# Minibinder variants against a CopG-like protein

The target is a CopG-like ribbon-helix-helix domain-containing protein from Chloroflexota.

Target sequence: MTLQTVTLHLPEDLYQRLQRAAKLTYRSVDEVVVTTINATLVAPPNLPSELADELAAMRLSSDDALWAAAQPSLSPAEAHRLKQINHTAGERPLSHSEAVEQETLLKAYHHSILRRAQALAILAQRGHTVSPENLAPASSL

Starting binder sequence: RRRRRRRRLRLAVALLKKYGNYIGLYVFLAFVDFFASGGDDDADFEQFKKNHPEVIELLEEFEEEEE

Co-folded model of the target and the binder:
């Protein structure tokens, strides 16, 4: 019921590749296009659909946009407050107001770290240097 | 205590190497944040696990595959 129509202008060589793939898989060209789009924009599992779609769409982003997305989005104050609340939760039950604040900050943190992780993963797939040694915290002296 | 921190960090690095995608990076970054915050006792780690249920699922899968 919710099908949408998109009109595409395809270069001839791309159309021929789609036609060959359609013949090899016993599908129509439009089925191959849909399958290819789904495979490219595969959504991460176990996430709300809006976030999963955002992360999948990052595969289309420029390297510059991905490096920007790799930055934390929580302010230092927000990160510090979340740390404080998480520590308290490990020691005693949170009050209602603390639990609401934790939920808000955790949602923002979760969104931020997933976006950063996706950006770095795509950059690594494109050949940029992303390694555990470069991501590990500096040795605590 | 430092023994547990090093073991957990090595696990995070192993997960990043095995899952060279956003999942491994997510787990690694989450561990980095946890250790940078000074989290080194079991109560803090239990709260960390509650905040990151996907980490626990991946750890269980990784340990099963180690066999």

Every structure and outcome here is a computed prediction, not an experimental measurement.

## 1. D33E/E57K

With D33E/E57K installed, the design is predicted to be an inferior binder, so the start remains the working design. Binder Asp33, on helix 2, rests against target Tyr109 and hydrogen-bonds to it, while binder Glu57, on helix 4, has no lasting target contact. The variant cannot be placed reliably on the target. Glutamate's extra length may spoil the hydrogen bond, though the charge reversal at 57 could also matter.

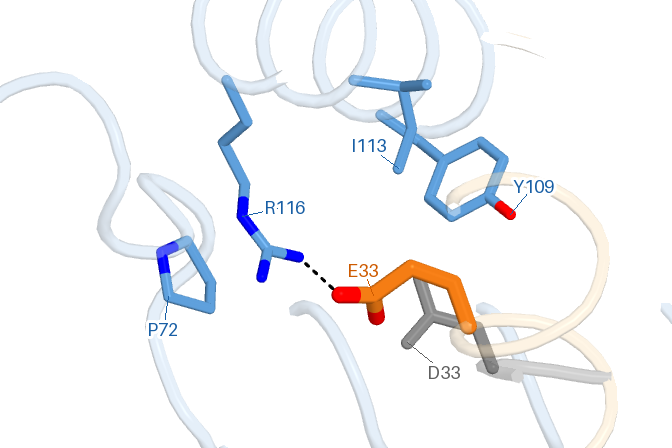
D33E near target Tyr109, Ile113 and Arg116, with the old side chain in gray, the new one in orange and target residues in blue. Only one of the repeated predictions is pictured each time, with dashes for its possible hydrogen bonds; the discussion ignores those that don't recur across predictions.

## 2. N21S/L29F

Summary for N21S/L29F: a predicted setback. Binder Leu29, on helix 2, nestles among target Ile113, Arg116, Ala117 and Leu120, whereas the binder's loop residue Asn21 only grazes target Ala121. No dependable binding mode emerges. A rigid phenyl ring may fit poorly where leucine sits, but neither mutation is isolated.

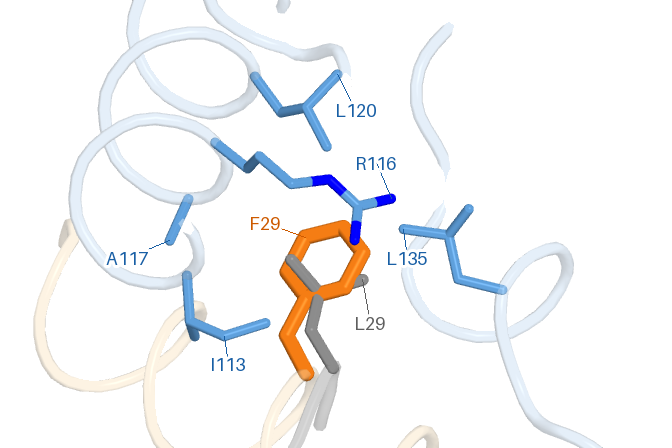
L29F among target Ile113, Arg116, Ala117 and Leu120.

## 3. V13S/L29N

For V13S/L29N, the computed binding verdict is unfavorable. Binder Val13, on helix 1, leans on target Pro132, and binder Leu29 covers the patch around target Ile113 and Leu120. With both made polar, the binder's placement is uncertain, plausibly because serine and asparagine are costly to bury against nonpolar surfaces.

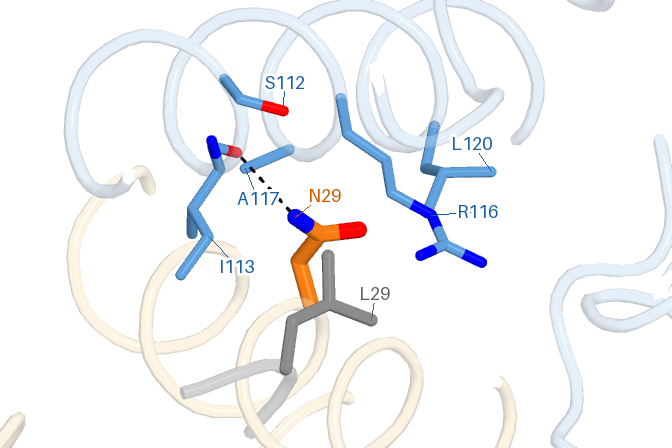
L29N beside target Ile113, Arg116, Ala117 and Leu120.

## 4. L25N/D33K

The L25N/D33K variant's engagement with the target is expected to fade. On binder helix 2, Leu25 lies against target Ala117, Leu120 and Ala121, and binder Asp33 bonds to target Tyr109. The variant finds no convincing orientation. Either an amide on a hydrophobic patch or the loss of a hydrogen-bond acceptor could be responsible.

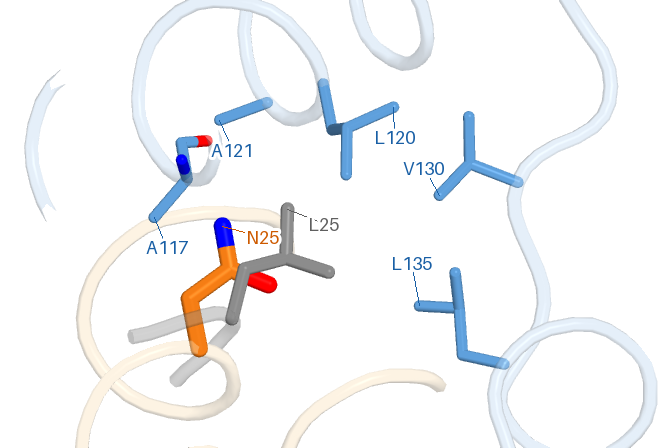
L25N, with the variant overlaid on the earlier design's pose, near target Ala117, Leu120 and Ala121.

## 5. Y22L/F28A/D44I

Carrying Y22L/F28A/D44I, the binder is impaired in predicted binding relative to the working design. On binder helix 2, Tyr22 meets target Pro44, Leu114 and Ala117, and binder Phe28 covers target Pro132, Leu135 and Ala136. Binder Asp44, on helix 3, hydrogen-bonds to target His87. The mutations remove aromatic surface and a polar partner together, and the resulting complex is too uncertain to show which loss matters.

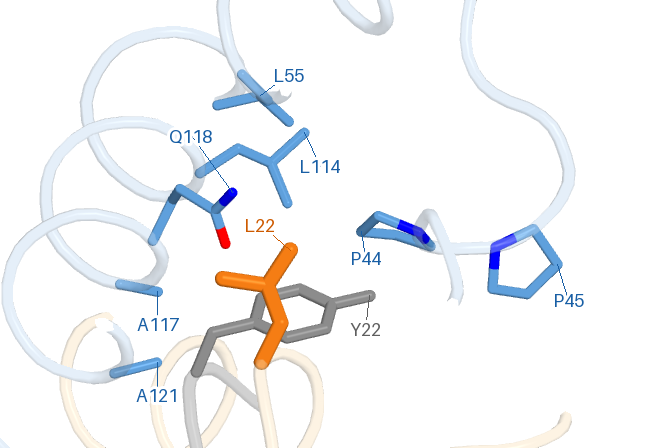
Y22L near target Pro44, Leu114, Ala117 and Gln118.

## 6. L25V/N51D

With L25V/N51D installed, the design is modelled as an inferior binder. Valine shortens the binder side chain facing target Ala117, Leu120 and Ala121. Binder Asn51, on helix 3, hydrogen-bonds to target Asn86 and touches target Leu106; aspartate adds a charge there and removes the amide's donor group. The variant has no trustworthy placement, and the two effects cannot be separated.

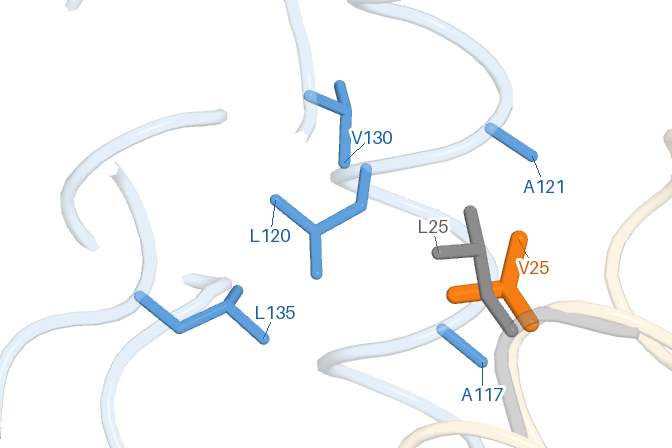
L25V facing target Ala117, Leu120 and Ala121.

## 7. Y26F/S37K

Y26F/S37K amounts to a predicted setback, leaving the start as the working design. On binder helix 2, Tyr26 sits against target Ile113 and Leu114, and binder Ser37 adjoins target Lys83. How the variant docks is unresolved. Repulsion between neighboring lysines is a plausible cause, although the missing tyrosine hydroxyl may contribute.

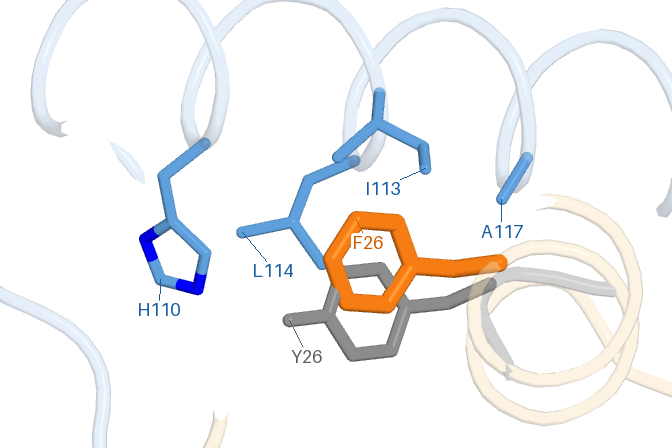
Y26F, with the variant overlaid on the earlier design's pose, beside target His110, Ile113 and Leu114.

## 8. K17R/G20V

For K17R/G20V, the predicted binding verdict is favorable, and this variant becomes the working design. Binder Lys17, on helix 1, only brushes target Pro132, whereas arginine lies against it and forms a salt bridge with target Glu133. In the following binder loop, Gly20 has no stable contact, but valine reaches target Val130. Binder His52 also gains a hydrogen bond to target His110. Both charge pairing and added hydrophobic burial may help, in unknown shares.

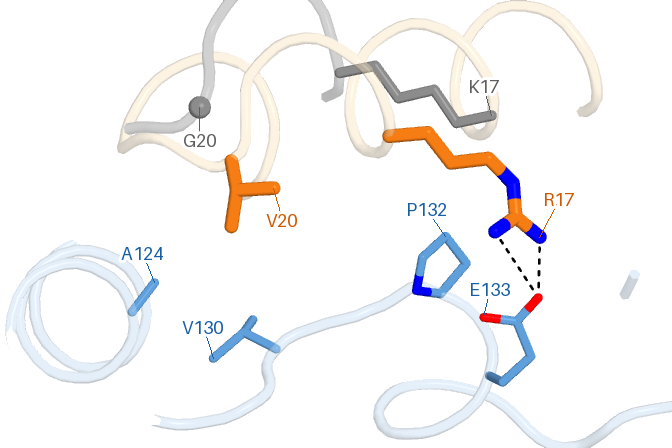
K17R and G20V near target Val130, Pro132 and Glu133.

## 9. D44L/Q47Y

The D44L/Q47Y variant's modelled engagement fades, and the working design is kept. On binder helix 3, position 44 trades its hydrogen bond to target His87 for a glancing contact with target Tyr109, while position 47 moves from target Asn86 and Ala89 to Leu106.

Binder helix 2 changes partners too: its Asp33 loses target Tyr109, and its Ser37 loses target Lys83. New hydrogen bonds join binder Tyr26 to target His110 and the binder's Leu29 backbone to target Tyr109, but they apparently do not compensate for the original polar contacts.

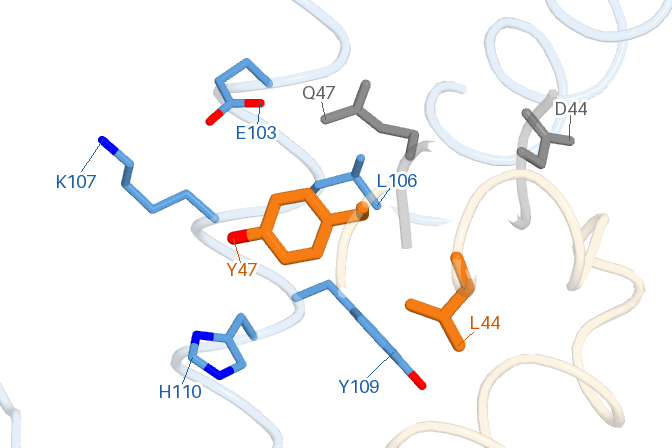
D44L and Q47Y, with the old binder overlaid on the new pose, near target Leu106, Tyr109 and His110.

## 10. V13L/L29F/A30Y

Carrying V13L/L29F/A30Y, the binder is severely impaired in predicted binding. All three binder side chains grow: Val13 against target Pro132, Leu29 against target Ile113, Arg116 and Ala117, and its helix 2 neighbor Ala30, which skims target Tyr109 and Ile113. No credible complex results, perhaps because of crowding. L29F has now lost twice, though never alone.

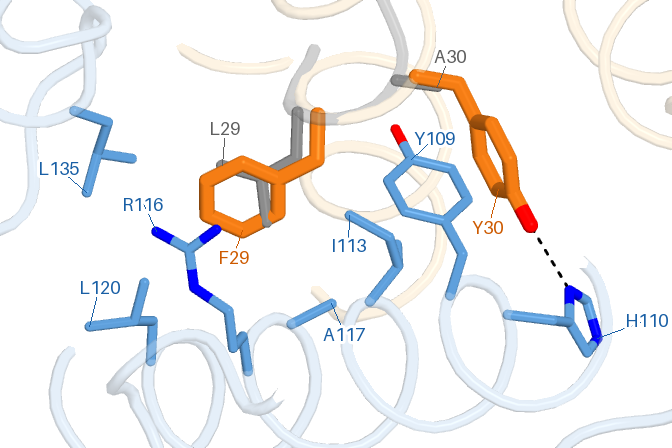
L29F and A30Y beside target Tyr109, Ile113, Arg116 and Ala117.

## 11. F28Y/V32S/H52N

With F28Y/V32S/H52N installed, the variant is predicted to be a far superior binder and becomes the working design. At binder position 28, tyrosine keeps phenylalanine's contacts with target Pro132 and Leu135 but drops Ala136 and Leu141. Binder Val32, also on helix 2, touches target Ala136, while serine makes no consistent contact. At binder loop position 52, asparagine preserves the hydrogen bond to target His110 without histidine's packing against target Tyr109 and His110.

These thinner contacts do not explain the large gain, and no single mutation can be credited.

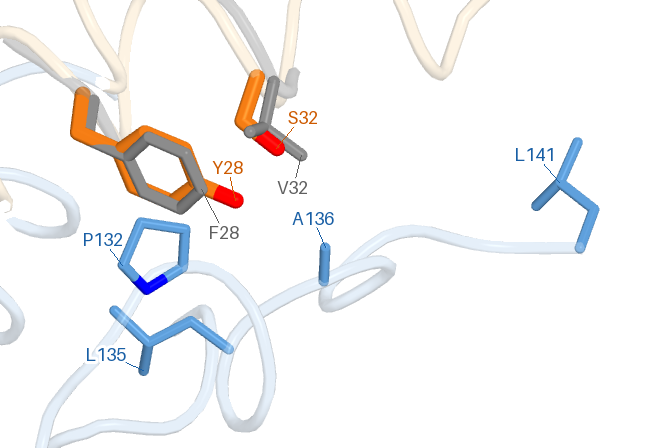
F28Y and V32S near target Pro132, Leu135, Ala136 and Leu141.

## 12. V13P/D33K

Summary for V13P/D33K: a major predicted setback. In the working design, binder Val13 touches target Pro132, and binder Asp33 forms a salt bridge with target Arg116 as well as bonding to target Tyr109. The variant lacks a reliable docking position. Proline may distort helix 1, and lysine would face the target's arginine with a like charge.

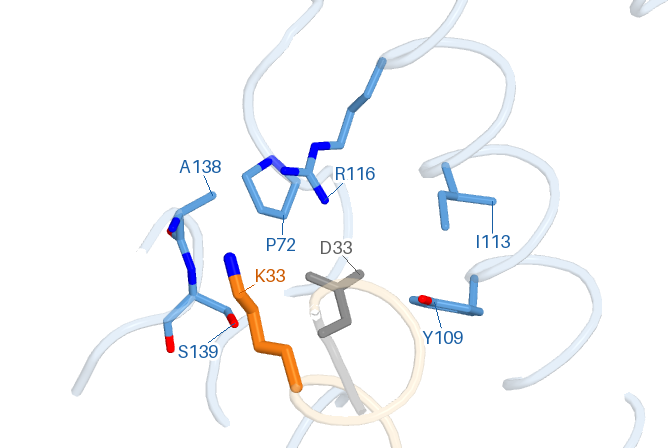
D33K, with the variant overlaid on the earlier design's pose, near target Tyr109 and Arg116.

## 13. Y22P/D41S

For Y22P/D41S, the computed binding verdict is strongly unfavorable. Binder Tyr22 spans target Pro44, Leu114, Ala117 and Gln118, whereas proline reaches only target Ala121. In a binder loop, replacing Asp41 with serine removes a faint contact with target His87. The lost ring seems the likelier cause, possibly compounded by proline's backbone constraints.

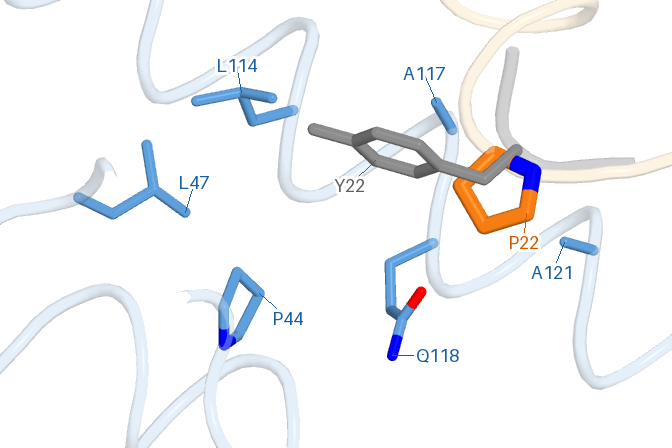
Y22P among target Pro44, Leu114, Ala117, Gln118 and Ala121.

## 14. Y22F/A30N

The Y22F/A30N variant's engagement is predicted to fade. Binder Phe22 keeps the same target neighbors as tyrosine. Binder Asn30 turns alanine's marginal contact with target Tyr109 into a hydrogen bond, but binder Asp33 loses both its bond and its packing with that tyrosine. The new bond may displace a more useful one, although a cost from removing the hydroxyl at 22 is not excluded.

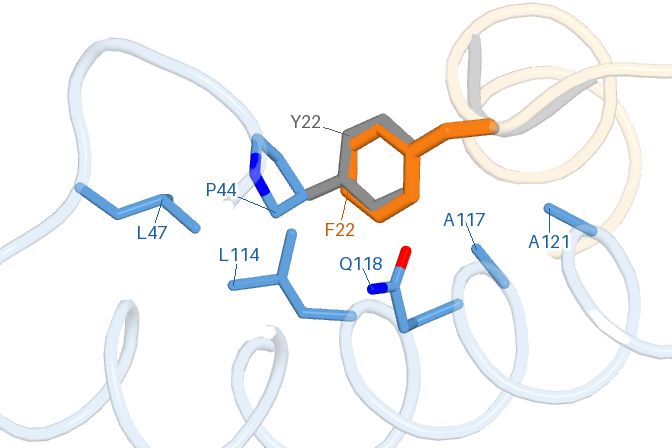
Y22F among target Pro44, Leu114, Ala117 and Gln118.

## 15. R17F/Y26I

Carrying R17F/Y26I, the binder is greatly impaired in computed binding relative to the working design. Binder Phe17 spreads over target Val130, Ser131, Pro132 and Leu135 but forfeits the salt bridge to target Glu133. Binder Ile26 still meets target Ile113 and Leu114. Elsewhere, binder Val13 and Leu16 come away from target Pro132, and binder Asp33 loses its salt bridge to target Arg116. The new ring may gain surface at its neighbors' expense, though the smaller residue at 26 could share the blame.

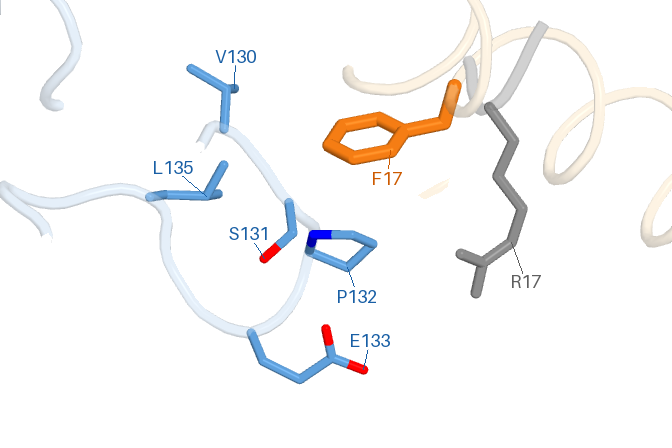
R17F beside target Val130, Ser131, Pro132, Glu133 and Leu135.

## 16. L16F/A43G

With L16F/A43G installed, the design is expected to be a much inferior binder. On binder helix 1, Leu16 touches target Pro132, and phenylalanine adds target Val130, Ser131 and Leu135. On binder helix 3, Ala43 rests on target Gly90, which glycine scarcely reaches. The contacts alone do not account for so large a drop; glycine may loosen its helix, or the ring may crowd the interface.

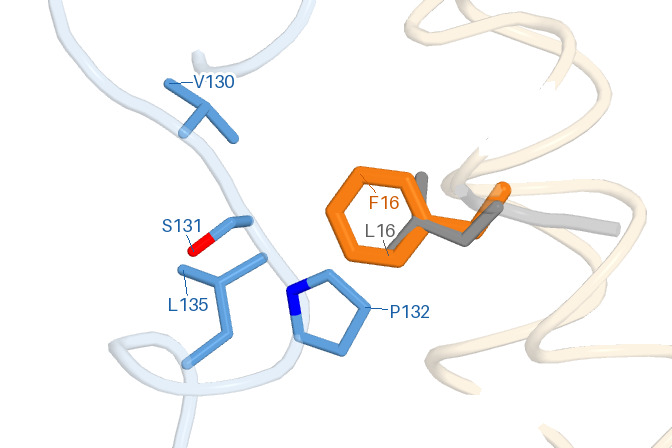
L16F beside target Val130, Ser131, Pro132 and Leu135.

## 17. L25V/E67Q

Summary for L25V/E67Q: a predicted improvement, and both mutations are carried forward. Binder Val25 retains target Ala117 and Leu120 but gives up leucine's contacts with target Ala121 and Val130. The binder's terminal residue 67 has no persistent target contact in either form. Binder Leu29 also loses target Ala117, and binder Asp33 loses its salt bridge to target Arg116.

The contacts leave this gain unexplained. L25V also appears in the losing variant 6, so the partner mutation or the surrounding design presumably makes the difference.

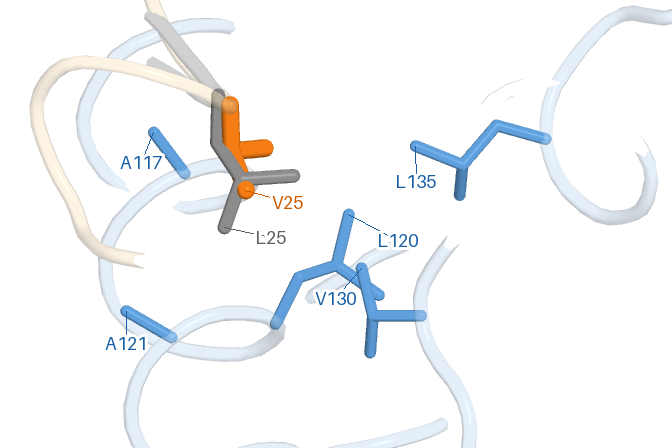
L25V near target Ala117, Leu120, Ala121 and Val130.

## The final design

Variant 17 is the best overall, carrying K17R/G20V/L25V/F28Y/V32S/H52N/E67Q. It is predicted to be far better than the start, and its interface is modelled with confidence.

Final binder sequence: RRRRRRRRLRLAVALLRKYVNYIGVYVYLAFSDFFASGGDDDADFEQFKKNNPEVIELLEEFEEEEQ

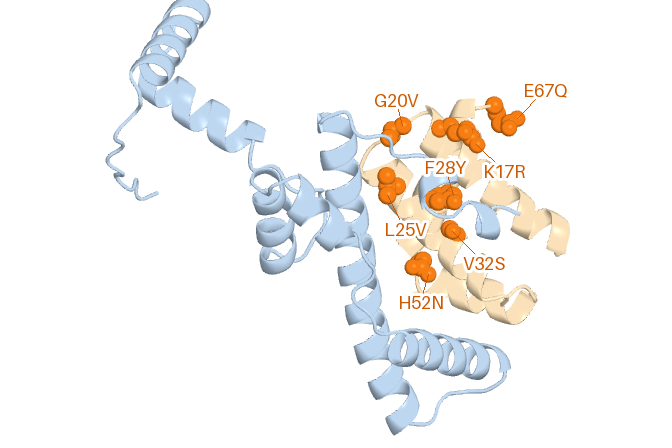
The whole final complex, with the target in pale blue, the binder in pale orange and side chains that differ from the start as orange spheres.

## What this target wants from a binder

Every variant combines mutations, so preferences at single positions are inferences.

The predictions favor a hydrophobic face on binder helix 2, set against the target helix from Ile113 to Leu120: tyrosines at 22 and 26, an aliphatic residue at 25 and leucine at 29. Beside it, they favor aspartate at binder position 33, hydrogen-bonded to target Tyr109. Its salt bridge to target Arg116 appears dispensable.

Around target Pro132, they favor modest aliphatic side chains at binder positions 13 and 16, arginine at 17 to pair with target Glu133, and valine at 20 to cover target Val130. Binder Tyr28 supplies a ring and, in the final model, a hydrogen bond to the backbone of target Pro132.

Along binder helix 3 and the next loop, they favor mostly polar residues: aspartate at 44 for target His87, amides at 47 and 51 for target Asn86, and asparagine at 52 for target His110. A small alanine at 43 suits target Gly90.

The predictions disfavor variants with phenylalanine at binder positions 16, 17 or 29, larger residues at 30, asparagine at 25 or 29, lysine at 33 or 37, hydrophobic residues at 44, or new prolines or glycines in the helices. They appear to reward keeping this mix of snug packing and polar pairing more than simply touching more of the target.